Today's target is a copper acquisition factor BIM1-like domain-containing protein from Hypocreomycetidae, a group of fungi; the sequence shown may be one domain of it. The binder is a nanobody, a single antibody domain that grips mainly with three loops, CDR1, CDR2 and CDR3. Nobody has measured binding here: the structures and the outcomes of every round are computed predictions.

Target: MRSSLVSLGLASLASAHFLVTSPASIGFDEKVEGNAPCGGFQPDLSNSSQLVDFHAGGDAIALRLTHTQATWLFRVTDDPTAQSGWEQVFPIVMQSGLGDFCEPQITIPDKFVGKKGVIGVAVNAPDGILYQCISANFVEGVNSKAPSACKNSSIKVDFSSDPQLTALLGSGGSGSSSSSNSSSPSSTKGSAPSASPTHNAAASLSGALSLWTVALLGGAFML

Starting nanobody: EVQLVESGGGLVQTGDSLRLSCAASGSISNIISMAWFRQAPGKQRELVARVFFDGTTDYADFAKVRFTISRDTAKQTVYLQMSSLRPEDTAVYYCAVQNLLNQYWGQGTQVTVSS

A model of the two together, with the target as the first chain:
């Protein structure tokens, strides 16, 4: 007569959010994570306690997703307000399966070495785009040892495209307000060839644009 | 588990050339880049050169003139042509392959440049 142990109220509660588990972000609040460009937090690059050293030649970003599927954007700017100047630093990828996702070697364009800036992580989940930011000193070199937080759950990650996320490049990072009349984010990806931004842009042949963006948008030559 | 195998290291004289090779023992999908790093005794590992999936390259300043990275994507093999070698190039040279979720490292090959 009594169906015992049918207590499920877990479904759609903990809605879309993500965490930056390493390095330390400038802040996280689930209620405002949807607020561009940094999820309700404002970077302060003059506050040295907020800054992490991030190796431009390669360093880890470890994350946790509370959704079963989402698409990721990794971006960087030296605008201390995080409103503009966003450049893509990793291909857009889709994660299938919730939990930990770590990219052990995110690279930052060489022009940022010796500067302070903001790394932006954005995720497009079914209920909207979520944001967090990391304030960083960009240092030369490679961190070849992943931090203990750098783990992957049983997830699948694939190359993807996401027009809503690519709209956040260039001046689009502040939201869809004043940047709505600009194809600037698209033009920085679609029109301008850019070199690999970290080192050795000496090959001046048209490899001079954000290759992650063009490769994905152009189908990456599928090679 | 896929392994990266370096070859071509050795003892050479100042001014000599060497060509390093690195091949994957199995298939690696979704490759973003292939690279060479080096580590001298008592120093941290540093990038030498990297080639991205679209063929663009990235070189450390010390390598821009003297070293050339190249690859054979069909064989999953990356090469480093080193010329005009100097004693300060003495290091263990590591192959690296980056894909969407992983960074693969080889065991390294020793390059020793005597004066």
């Amino acid at each position: 007569m009594r169906s015992s142990l049918v207590s499920l109220g877990l479904a759609s509660l903990a809605s879309a959010h993500f965490l930056v588990t390493s390095p330390a972000s400038i802040g996280f609040d689930e209620k405002v994570e949807g607020n561009a460009p940094c999820g309700g937090f404002q970077p302060d690059l003059s506050n040295s306690s907020q800054l992490v050293d991030f190796h431009a030649g390669g360093d880890a970003i470890a994350l946790r997703l509370t959704h079963t599927q989402a698409t990721w954007l990794f971006r960087v700017t030296d605008d201390p307000t995080a409103q503009s100047g966003w450049e893509q630093v990793f291909p857009i990828v889709m994660q299938s399966g919730l939990g930990d996702f770590c990219e052990p070697q995110i690279t930052i364009p060489d022009k940022f070495v010796g500067k302070k800036g903001v790394i932006g992580v954005a995720v497009n989940a079914p209920d909207g785009i979520l944001y967090q930011c990391i304030s960083a000193n960009f240092v030369e070199g490679v961190n070849s040892k992943a931090p203990s937080a750098c783990k992957n759950s049983s997830i699948k990650v694939d190359f993807s495209s996401d027009p809503q996320l690519t709209a956040l490049l260039g001046s689009g990072g502040s939201g869809s307000s004043s940047s709505s009349n600009s194809s600037s984010p698209s033009s920085t990806k679609g029109s301008a060839p850019s070199a690999s931004p970290t080192h050795n842009a000496a090959a001046s042949l048209s490899g001079a644009l954000s290759l992650w963006t063009v490769a994905l948008l152009g189908g990456a030559f599928m090679l | 588990e896929v392994q990266l195998v370096e070859s071509g290291g050795g003892l050479v004289q100042t001014g000599d050339s060497l060509r390093l090779s690195c091949a994957a023992s199995g298939s690696i999908s979704n490759i973003i880049s292939m690279a060479w790093f080096r580590q001298a005794p008592g120093k941290q590992r540093e990038l030498v050169a990297r080639v991205f999936f679209d063929g663009t390259t990235d070189y450390a300043d010390f390598a821009k003139v003297r070293f050339t990275i190249s690859r054979d994507t069909a064989k999953q093999t990356v090469y480093l042509q080193m010329s005009s070698l100097r004693p300060e190039d003495t290091a263990v040279y590591y192959c690296a392959v980056q894909n969407l979720l992983n960074q693969y490292w080889g065991q390294g090959t020793q390059v020793t440049v005597s004066s």

Residues are numbered straight along each chain. The site on the target is mixed. Its center is greasy, with Phe90, Phe101, Val157 and Phe159. Around that lie polar and acidic groups, including Glu103 and Gln105, and exposed backbone such as that of Gly57. In the starting model, the binder's Leu100 and Leu101 in CDR3 cover the greasy center, helped by Ile32 in CDR1. Gln98 in CDR3 hydrogen-bonds to Glu103 and to the backbone of Gln105, while Arg50 in CDR2 reaches the backbone of Gly57. Phe52 and Phe53, also in CDR2, lean on Trp212, far along the target chain.

Each round makes one or more changes to the running best, which for now is this starting design.

## Round 1: I32V, D58R, Q103L

We trim a greasy CDR1 side chain, reverse a charge at the end of CDR2, and swap a polar CDR3 residue for a greasy one. Together, the changes are predicted to stabilize the complex strongly, and all three carry forward.

Asp58 has no steady partner in the starting model. Arg58 forms a salt bridge with the target's Asp110 and hydrogen-bonds to the backbone of Ala56 and Ile108. Leu103 rests on Pro104 and Gln105, where Gln103 touched only Gln105. Val32 keeps Phe90 and Phe159 but gives up Pro91 and Trp212. The binder also shifts, and Arg50 picks up a hydrogen bond to Gln105. Replacing a negative charge near Asp110 with a positive one probably helps, but the round cannot divide the credit.

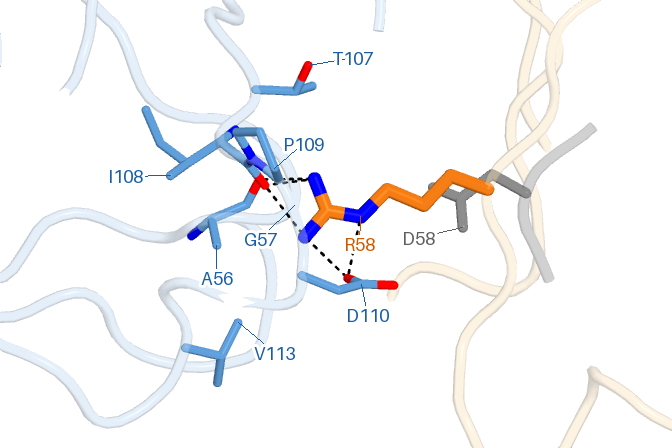
D58R in close-up, with the old side chain in gray, the new one in orange and target residues, including Ala56, Ile108 and Asp110, in blue. These views use one predicted model apiece and draw its polar contacts as dashes; the text follows the consensus of the predictions, so the two can differ.

## Round 2: L100H

Now a single change in the middle of CDR3, leucine to histidine. It is predicted to destabilize the complex badly, so the running best keeps Leu100.

Leu100 sits against Phe90, Val93, Val157, Asp158 and Phe159 of the target. His100 holds most of those contacts and even adds a hydrogen bond to the backbone of Phe159, but it loses Phe90. The binder shifts, and Arg50 trades its bond to Gln105 for one to Thr107. The likely reason is polarity: a histidine ring is less at home than leucine in such a greasy patch, and one new hydrogen bond doesn't make up for it.

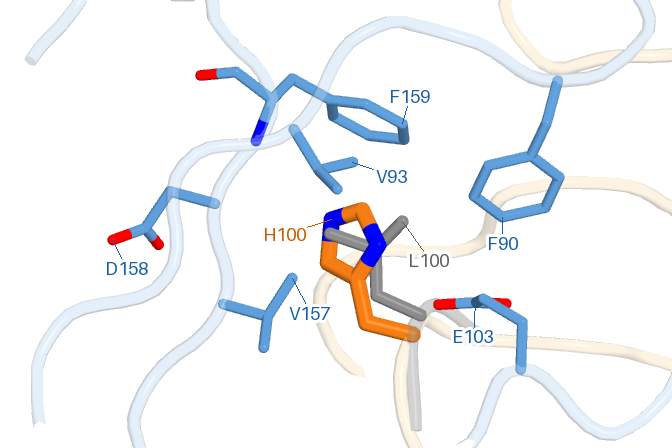
L100H in close-up, with the target's Phe90, Val93, Val157 and Phe159 among the residues drawn.

## Round 3: I31F

Next door to Val32 in CDR1, isoleucine becomes phenylalanine. Predicted binding is essentially unchanged, and Ile31 stays in the running best.

Ile31 only grazes Phe159. Phe31 turns to another target residue, Phe221, and the neighboring Asn30 gains a hydrogen bond to the backbone of Val157. Against that, the backbone of Leu101 loses its hydrogen bond to Asn152. Gains and losses may simply offset each other here.

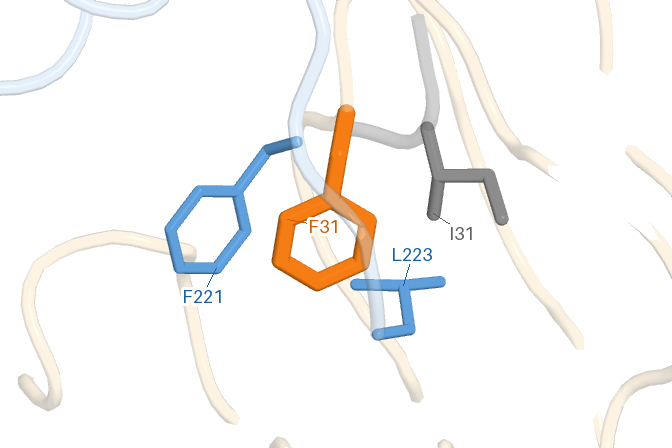
I31F in close-up, with the target's Phe221 and Leu223.

## Round 4: L101A

Back to CDR3, where leucine 101 is cut down to alanine. Predicted binding is weaker, a plain loss though not a collapse, and the change is dropped.

Leu101 lies on the target's Phe101 and Val157, and its backbone hydrogen-bonds to Asn152. Ala101 keeps the backbone bond but no longer reaches the two greasy residues. Lost greasy contact is the natural suspect, though the binder also shifts a little.

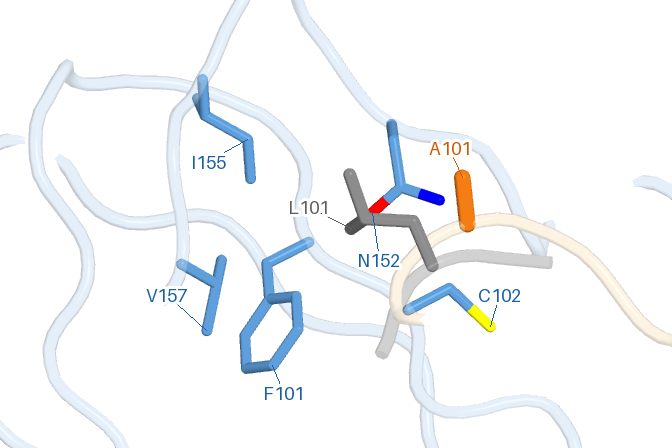
L101A in close-up, with the target's Phe101, Asn152 and Val157 among the residues drawn.

## Round 5: N30K, V32P, N99F

Two changes fall in CDR1 and one in CDR3. With all three in place, the complex is predicted to be far less stable, and none is kept.

In the running best, Asn30 rests on Phe159, Val32 touches Phe90 and Phe159, and Asn99 merely brushes Glu103. For the triple variant the model settles on no trustworthy placement, so we can't say what the new side chains do. Proline restricts the backbone and could disturb CDR1, but that is a guess, and the three changes can't be separated.

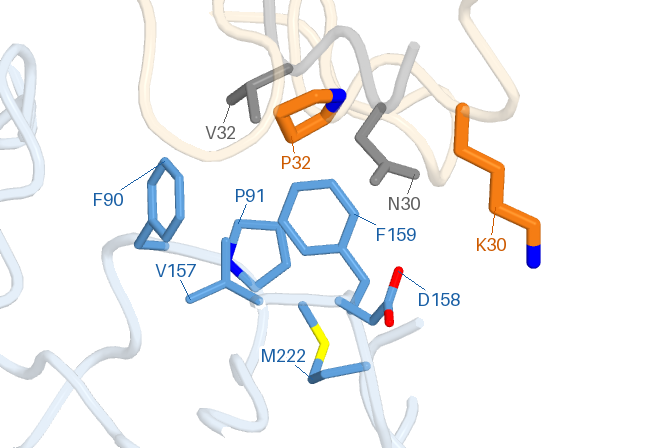
V32P and N30K in close-up, with the target's Phe90, Val157 and Phe159 among the residues drawn.

## Round 6: V32R

Position 32 again, this time alone: valine to arginine. The change is predicted to destabilize the complex by a wide margin, and Val32 remains.

Arg32 is not short of contacts. It hydrogen-bonds to the backbone of Val89 and lies along Phe90 and Pro91. What goes missing is Phe159, and as the binder shifts, Phe52 also lets go of Thr107. A long, charged side chain probably pays a price for sitting where a small greasy one fitted between two phenylalanines.

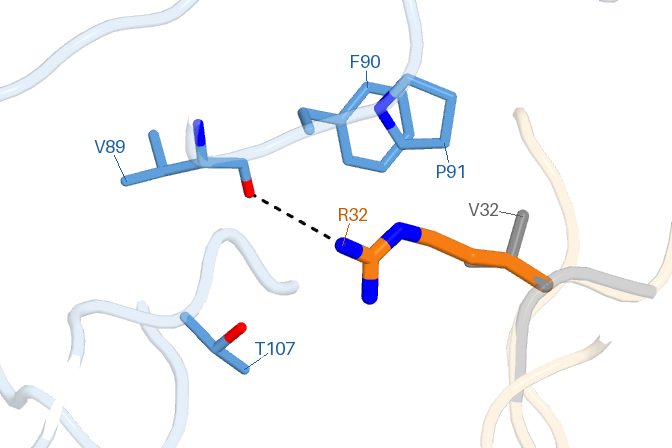
V32R in close-up, with the old binder laid onto the new pose and the target's Val89, Phe90, Pro91 and Thr107 drawn.

## Round 7: F52W

In CDR2, one aromatic replaces another. Predicted binding stays about where it was, so Phe52 is retained.

Phe52 rests on the target's Thr107, and the larger Trp52 only skims it. Meanwhile the binder shifts and its neighbor Phe53 finds Pro91. One modest contact is swapped for another, which fits the flat result.

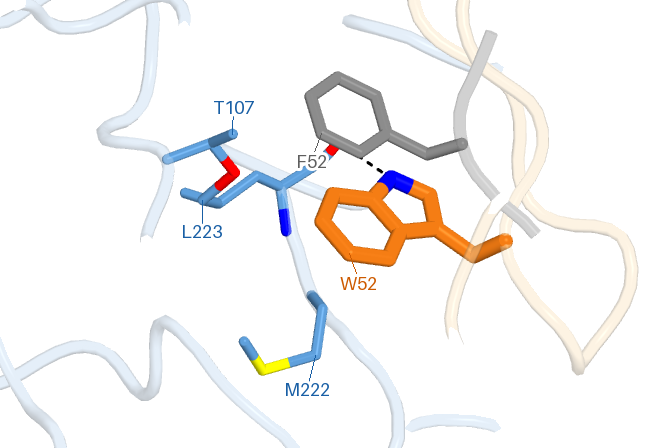
F52W in close-up, with the target's Thr107, Met222 and Leu223.

## Round 8: D54N

Still in CDR2, aspartate 54 loses its charge and becomes asparagine. The prediction barely moves, and Asp54 stays.

Asp54 has no steady partner. Asn54 hydrogen-bonds to the backbone of Leu211 and touches Val214, while Phe52 and Thr56 also settle on Leu211. The cost falls elsewhere: Arg58 loses its hydrogen bonds to the backbone of Ala56 and Ile108, and Phe52 leaves Thr107. New contacts in one place seem to be paid for in another.

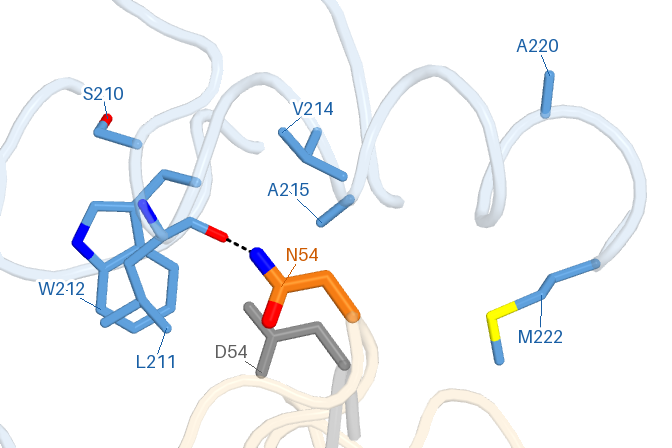
D54N in close-up, with the target's Leu211, Trp212 and Val214 among the residues drawn.

## Round 9: F53M

The next CDR2 residue goes from phenylalanine to methionine. Predicted binding is stronger, a clear gain, and Met53 joins the running best.

The contacts explain little of this. Phe53 barely meets Phe221, and Met53 has no steady partner at all. The one listed gain is in CDR1, where Asn30 now hydrogen-bonds to Asp158. At least the result suggests that an aromatic ring isn't needed at position 53.

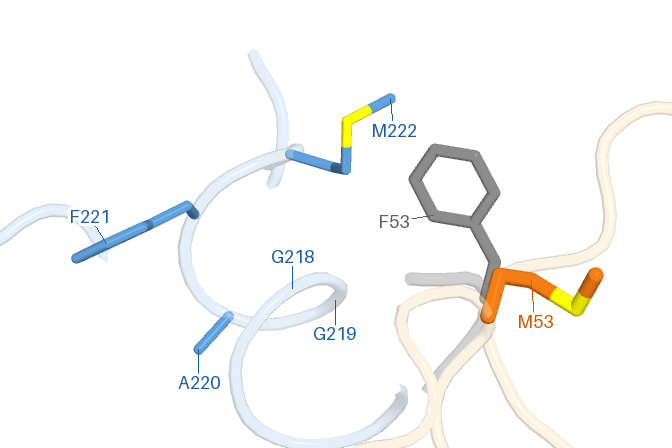
F53M in close-up, with the target's Gly219, Ala220 and Phe221 among the residues drawn.

## Round 10: L101G

We return to position 101, now taking leucine all the way to glycine. The complex is predicted to be more stable, again a clear gain, and Gly101 is carried forward.

The contacts to Phe101 and Val157 vanish, just as they did with alanine. This time, though, the backbone at 101 hydrogen-bonds to Glu103 as well as Asn152. Glycine's freer backbone may make that possible. Alanine kept only the Asn152 bond, so it had the loss without the compensation, although it was tried before Met53 arrived.

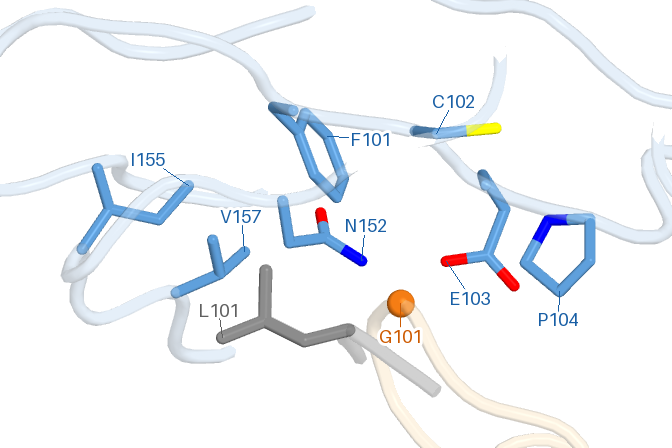
L101G in close-up, with the target's Phe101, Glu103, Asn152 and Val157 among the residues drawn.

## Round 11: R50W, T56M, Q98S

Two CDR2 changes are paired with one in CDR3. Predicted binding is much weaker, and all three are discarded.

Arg50 hydrogen-bonds to Gln105 and to the backbone of Gly57; Trp50 touches Gln105 and Thr107 but makes neither bond. Ser98 only skims Glu103 and Pro104, where Gln98 hydrogen-bonded to Glu103 and the backbone of Gln105. Met56 does gain Pro91 and Trp212, in a binder that now sits quite differently. Lost polar contacts are a fair explanation, but blame can't be assigned to one position.

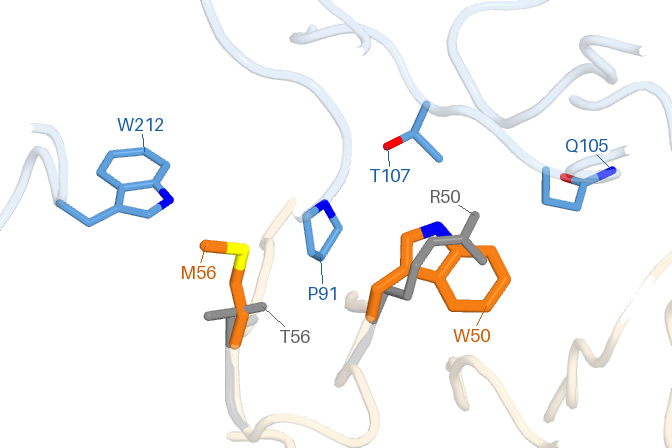
R50W and T56M in close-up, with the old binder laid onto the new pose and the target's Pro91, Gln105, Thr107 and Trp212 drawn.

## Round 12: R58T

Here the arginine from the first round is replaced by threonine. Predicted binding is about the same, and Arg58 stays.

That may surprise you, because Thr58 loses the salt bridge to Asp110 and both backbone hydrogen bonds, and finds no steady partner. One reading is that removing the original aspartate, with its like charge near Asp110, matters more than adding arginine.

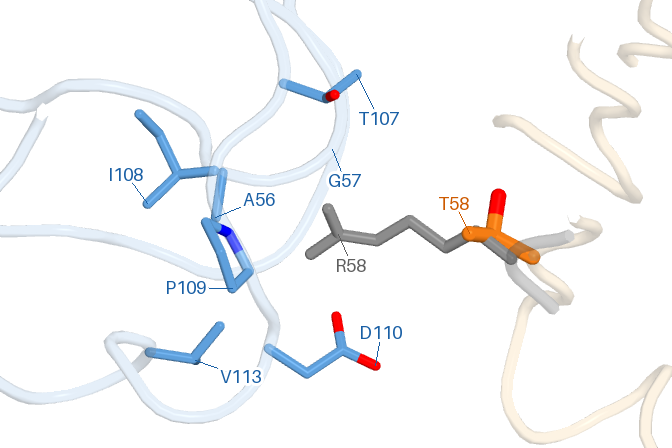
R58T in close-up, with the target's Ala56, Ile108 and Asp110 among the residues drawn.

## Round 13: R58M, Q98K, N99H

Position 58 changes again, along with two neighbors in CDR3. The complex is predicted to be much less stable, and the running best stands.

No reliable placement emerges, so the new contacts are unknown. The old ones at risk are Arg58's links to Asp110, Ala56 and Ile108, and Gln98's to Glu103 and Gln105. Since threonine at 58 cost little, the CDR3 changes draw more suspicion, but nothing here isolates them.

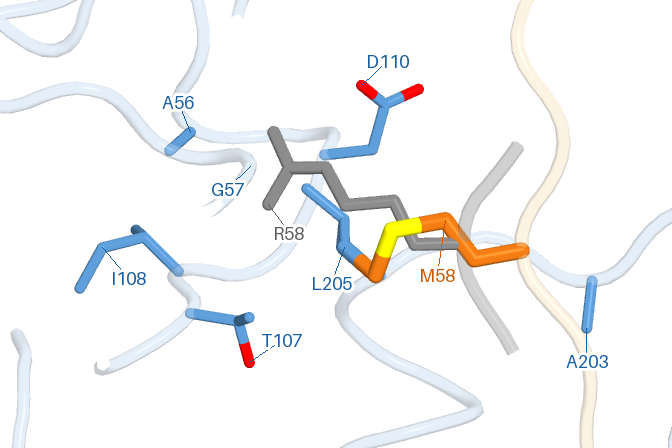
R58M in close-up, with the target's Ala56, Ile108 and Asp110 among the residues drawn.

## Round 14: V32I, T57W, R58K

One CDR1 change comes with two at the end of CDR2. Predicted binding drops sharply, and none of them is adopted.

Thr57 has no steady partner, whereas Trp57 takes up Ser191, Ala192 and Pro193. Lys58 keeps its positive charge but loses Asp110, bonding instead to the backbone of Thr107. Ile32 holds Phe159 and loses Phe90. The whole binder sits differently, and bulky Trp57 may be what draws it away, though that remains an inference.

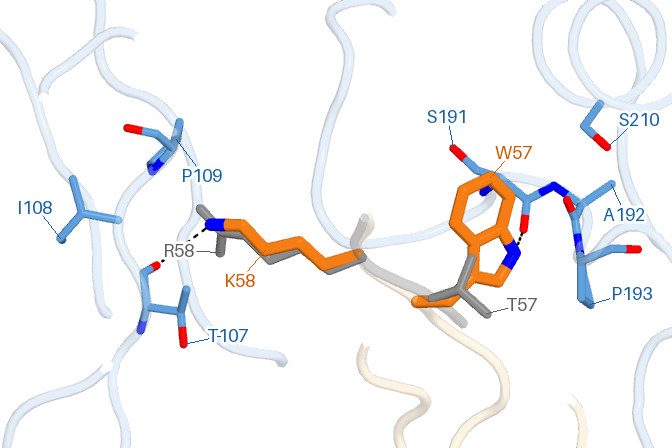
R58K and T57W in close-up, with the old binder laid onto the new pose and the target's Thr107, Ser191, Ala192 and Pro193 among the residues drawn.

## Round 15: V32Y, R50Q, Q98R

This round touches all three loops. It is predicted to destabilize the complex severely, so the running best is unchanged.

Tyr32 finds Phe90, Pro91 and Phe159, so contact there isn't lacking. Gln50, shorter and uncharged, keeps none of Arg50's partners. Arg98 still bonds to the backbone of Gln105 but no longer to Glu103. The losses at 50 and 98 plausibly outweigh the gain at 32, yet the changes came together.

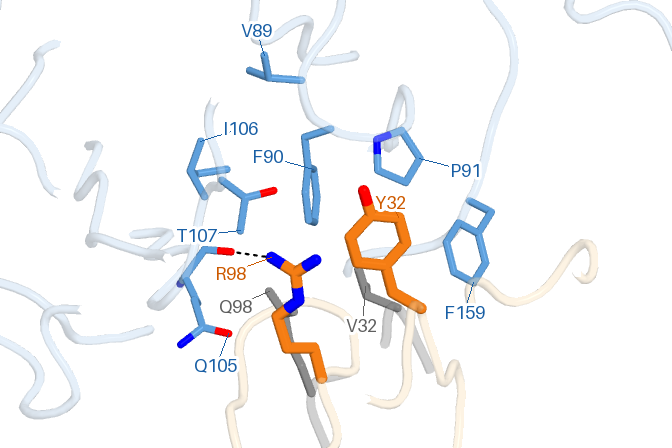
V32Y and Q98R in close-up, with the target's Phe90, Pro91, Gln105 and Phe159 among the residues drawn.

## Round 16: V32I

Finally, valine 32 goes back to the original isoleucine, alone. Predicted binding hardly changes, and Val32 stays.

Ile32 keeps Phe159 and loses Phe90, and the binder adopts a different placement. The two side chains are both greasy and close in size, which fits the small effect.

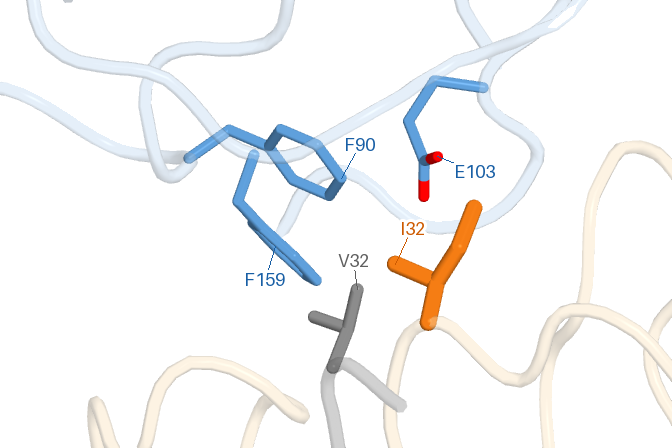
V32I in close-up, with the target's Phe90, Glu103 and Phe159.

## The final design

The best design is therefore the one from the L101G round. It differs from the start by I32V, F53M, D58R, L101G and Q103L, and its predicted binding is far stronger.

Final nanobody: EVQLVESGGGLVQTGDSLRLSCAASGSISNIVSMAWFRQAPGKQRELVARVFMDGTTRYADFAKVRFTISRDTAKQTVYLQMSSLRPEDTAVYYCAVQNLGNLYWGQGTQVTVSS

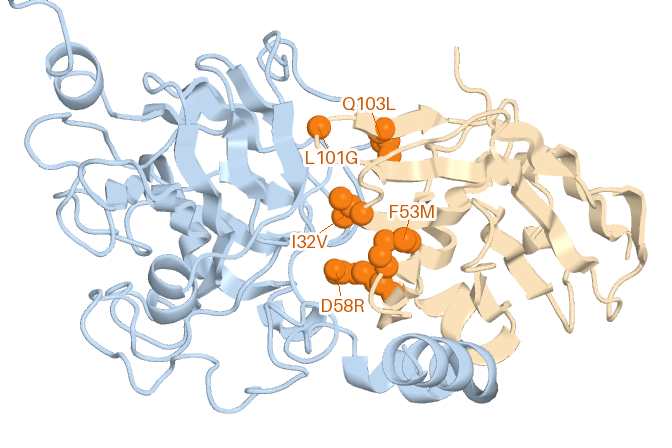
The whole final complex, with the target in pale blue, the binder in pale orange and the side chains that differ from the start as orange spheres.

## What this target wants from a binder

The predictions favor a greasy residue at the center of CDR3. Leu100 covers Phe90, Val93, Val157 and Phe159, and histidine alone in its place costs a great deal. Position 32 wants something small and greasy: valine and isoleucine do about equally well, while arginine does badly.

At 101, the backbone matters more than the side chain. Glycine, bonding to Glu103 and Asn152, is favored over leucine, and alanine falls short.

Around the greasy center, keep Arg50 and Gln98 for their hydrogen bonds to Gln105, Glu103 and the backbone of Gly57. Every round that changes either one does badly, but always in company, so this advice is tentative.

At 58, arginine makes attractive contacts with Asp110, yet threonine is predicted to do as well. The safer lesson is to avoid negative charge there. Leu103 arrived in a successful group and was never tested alone. At 53, methionine is favored over phenylalanine, for reasons the contacts don't reveal.

Above all, don't judge a change by the contacts it gains. Arg32 and Trp57 both found new partners, and both belonged to designs with much weaker predicted binding.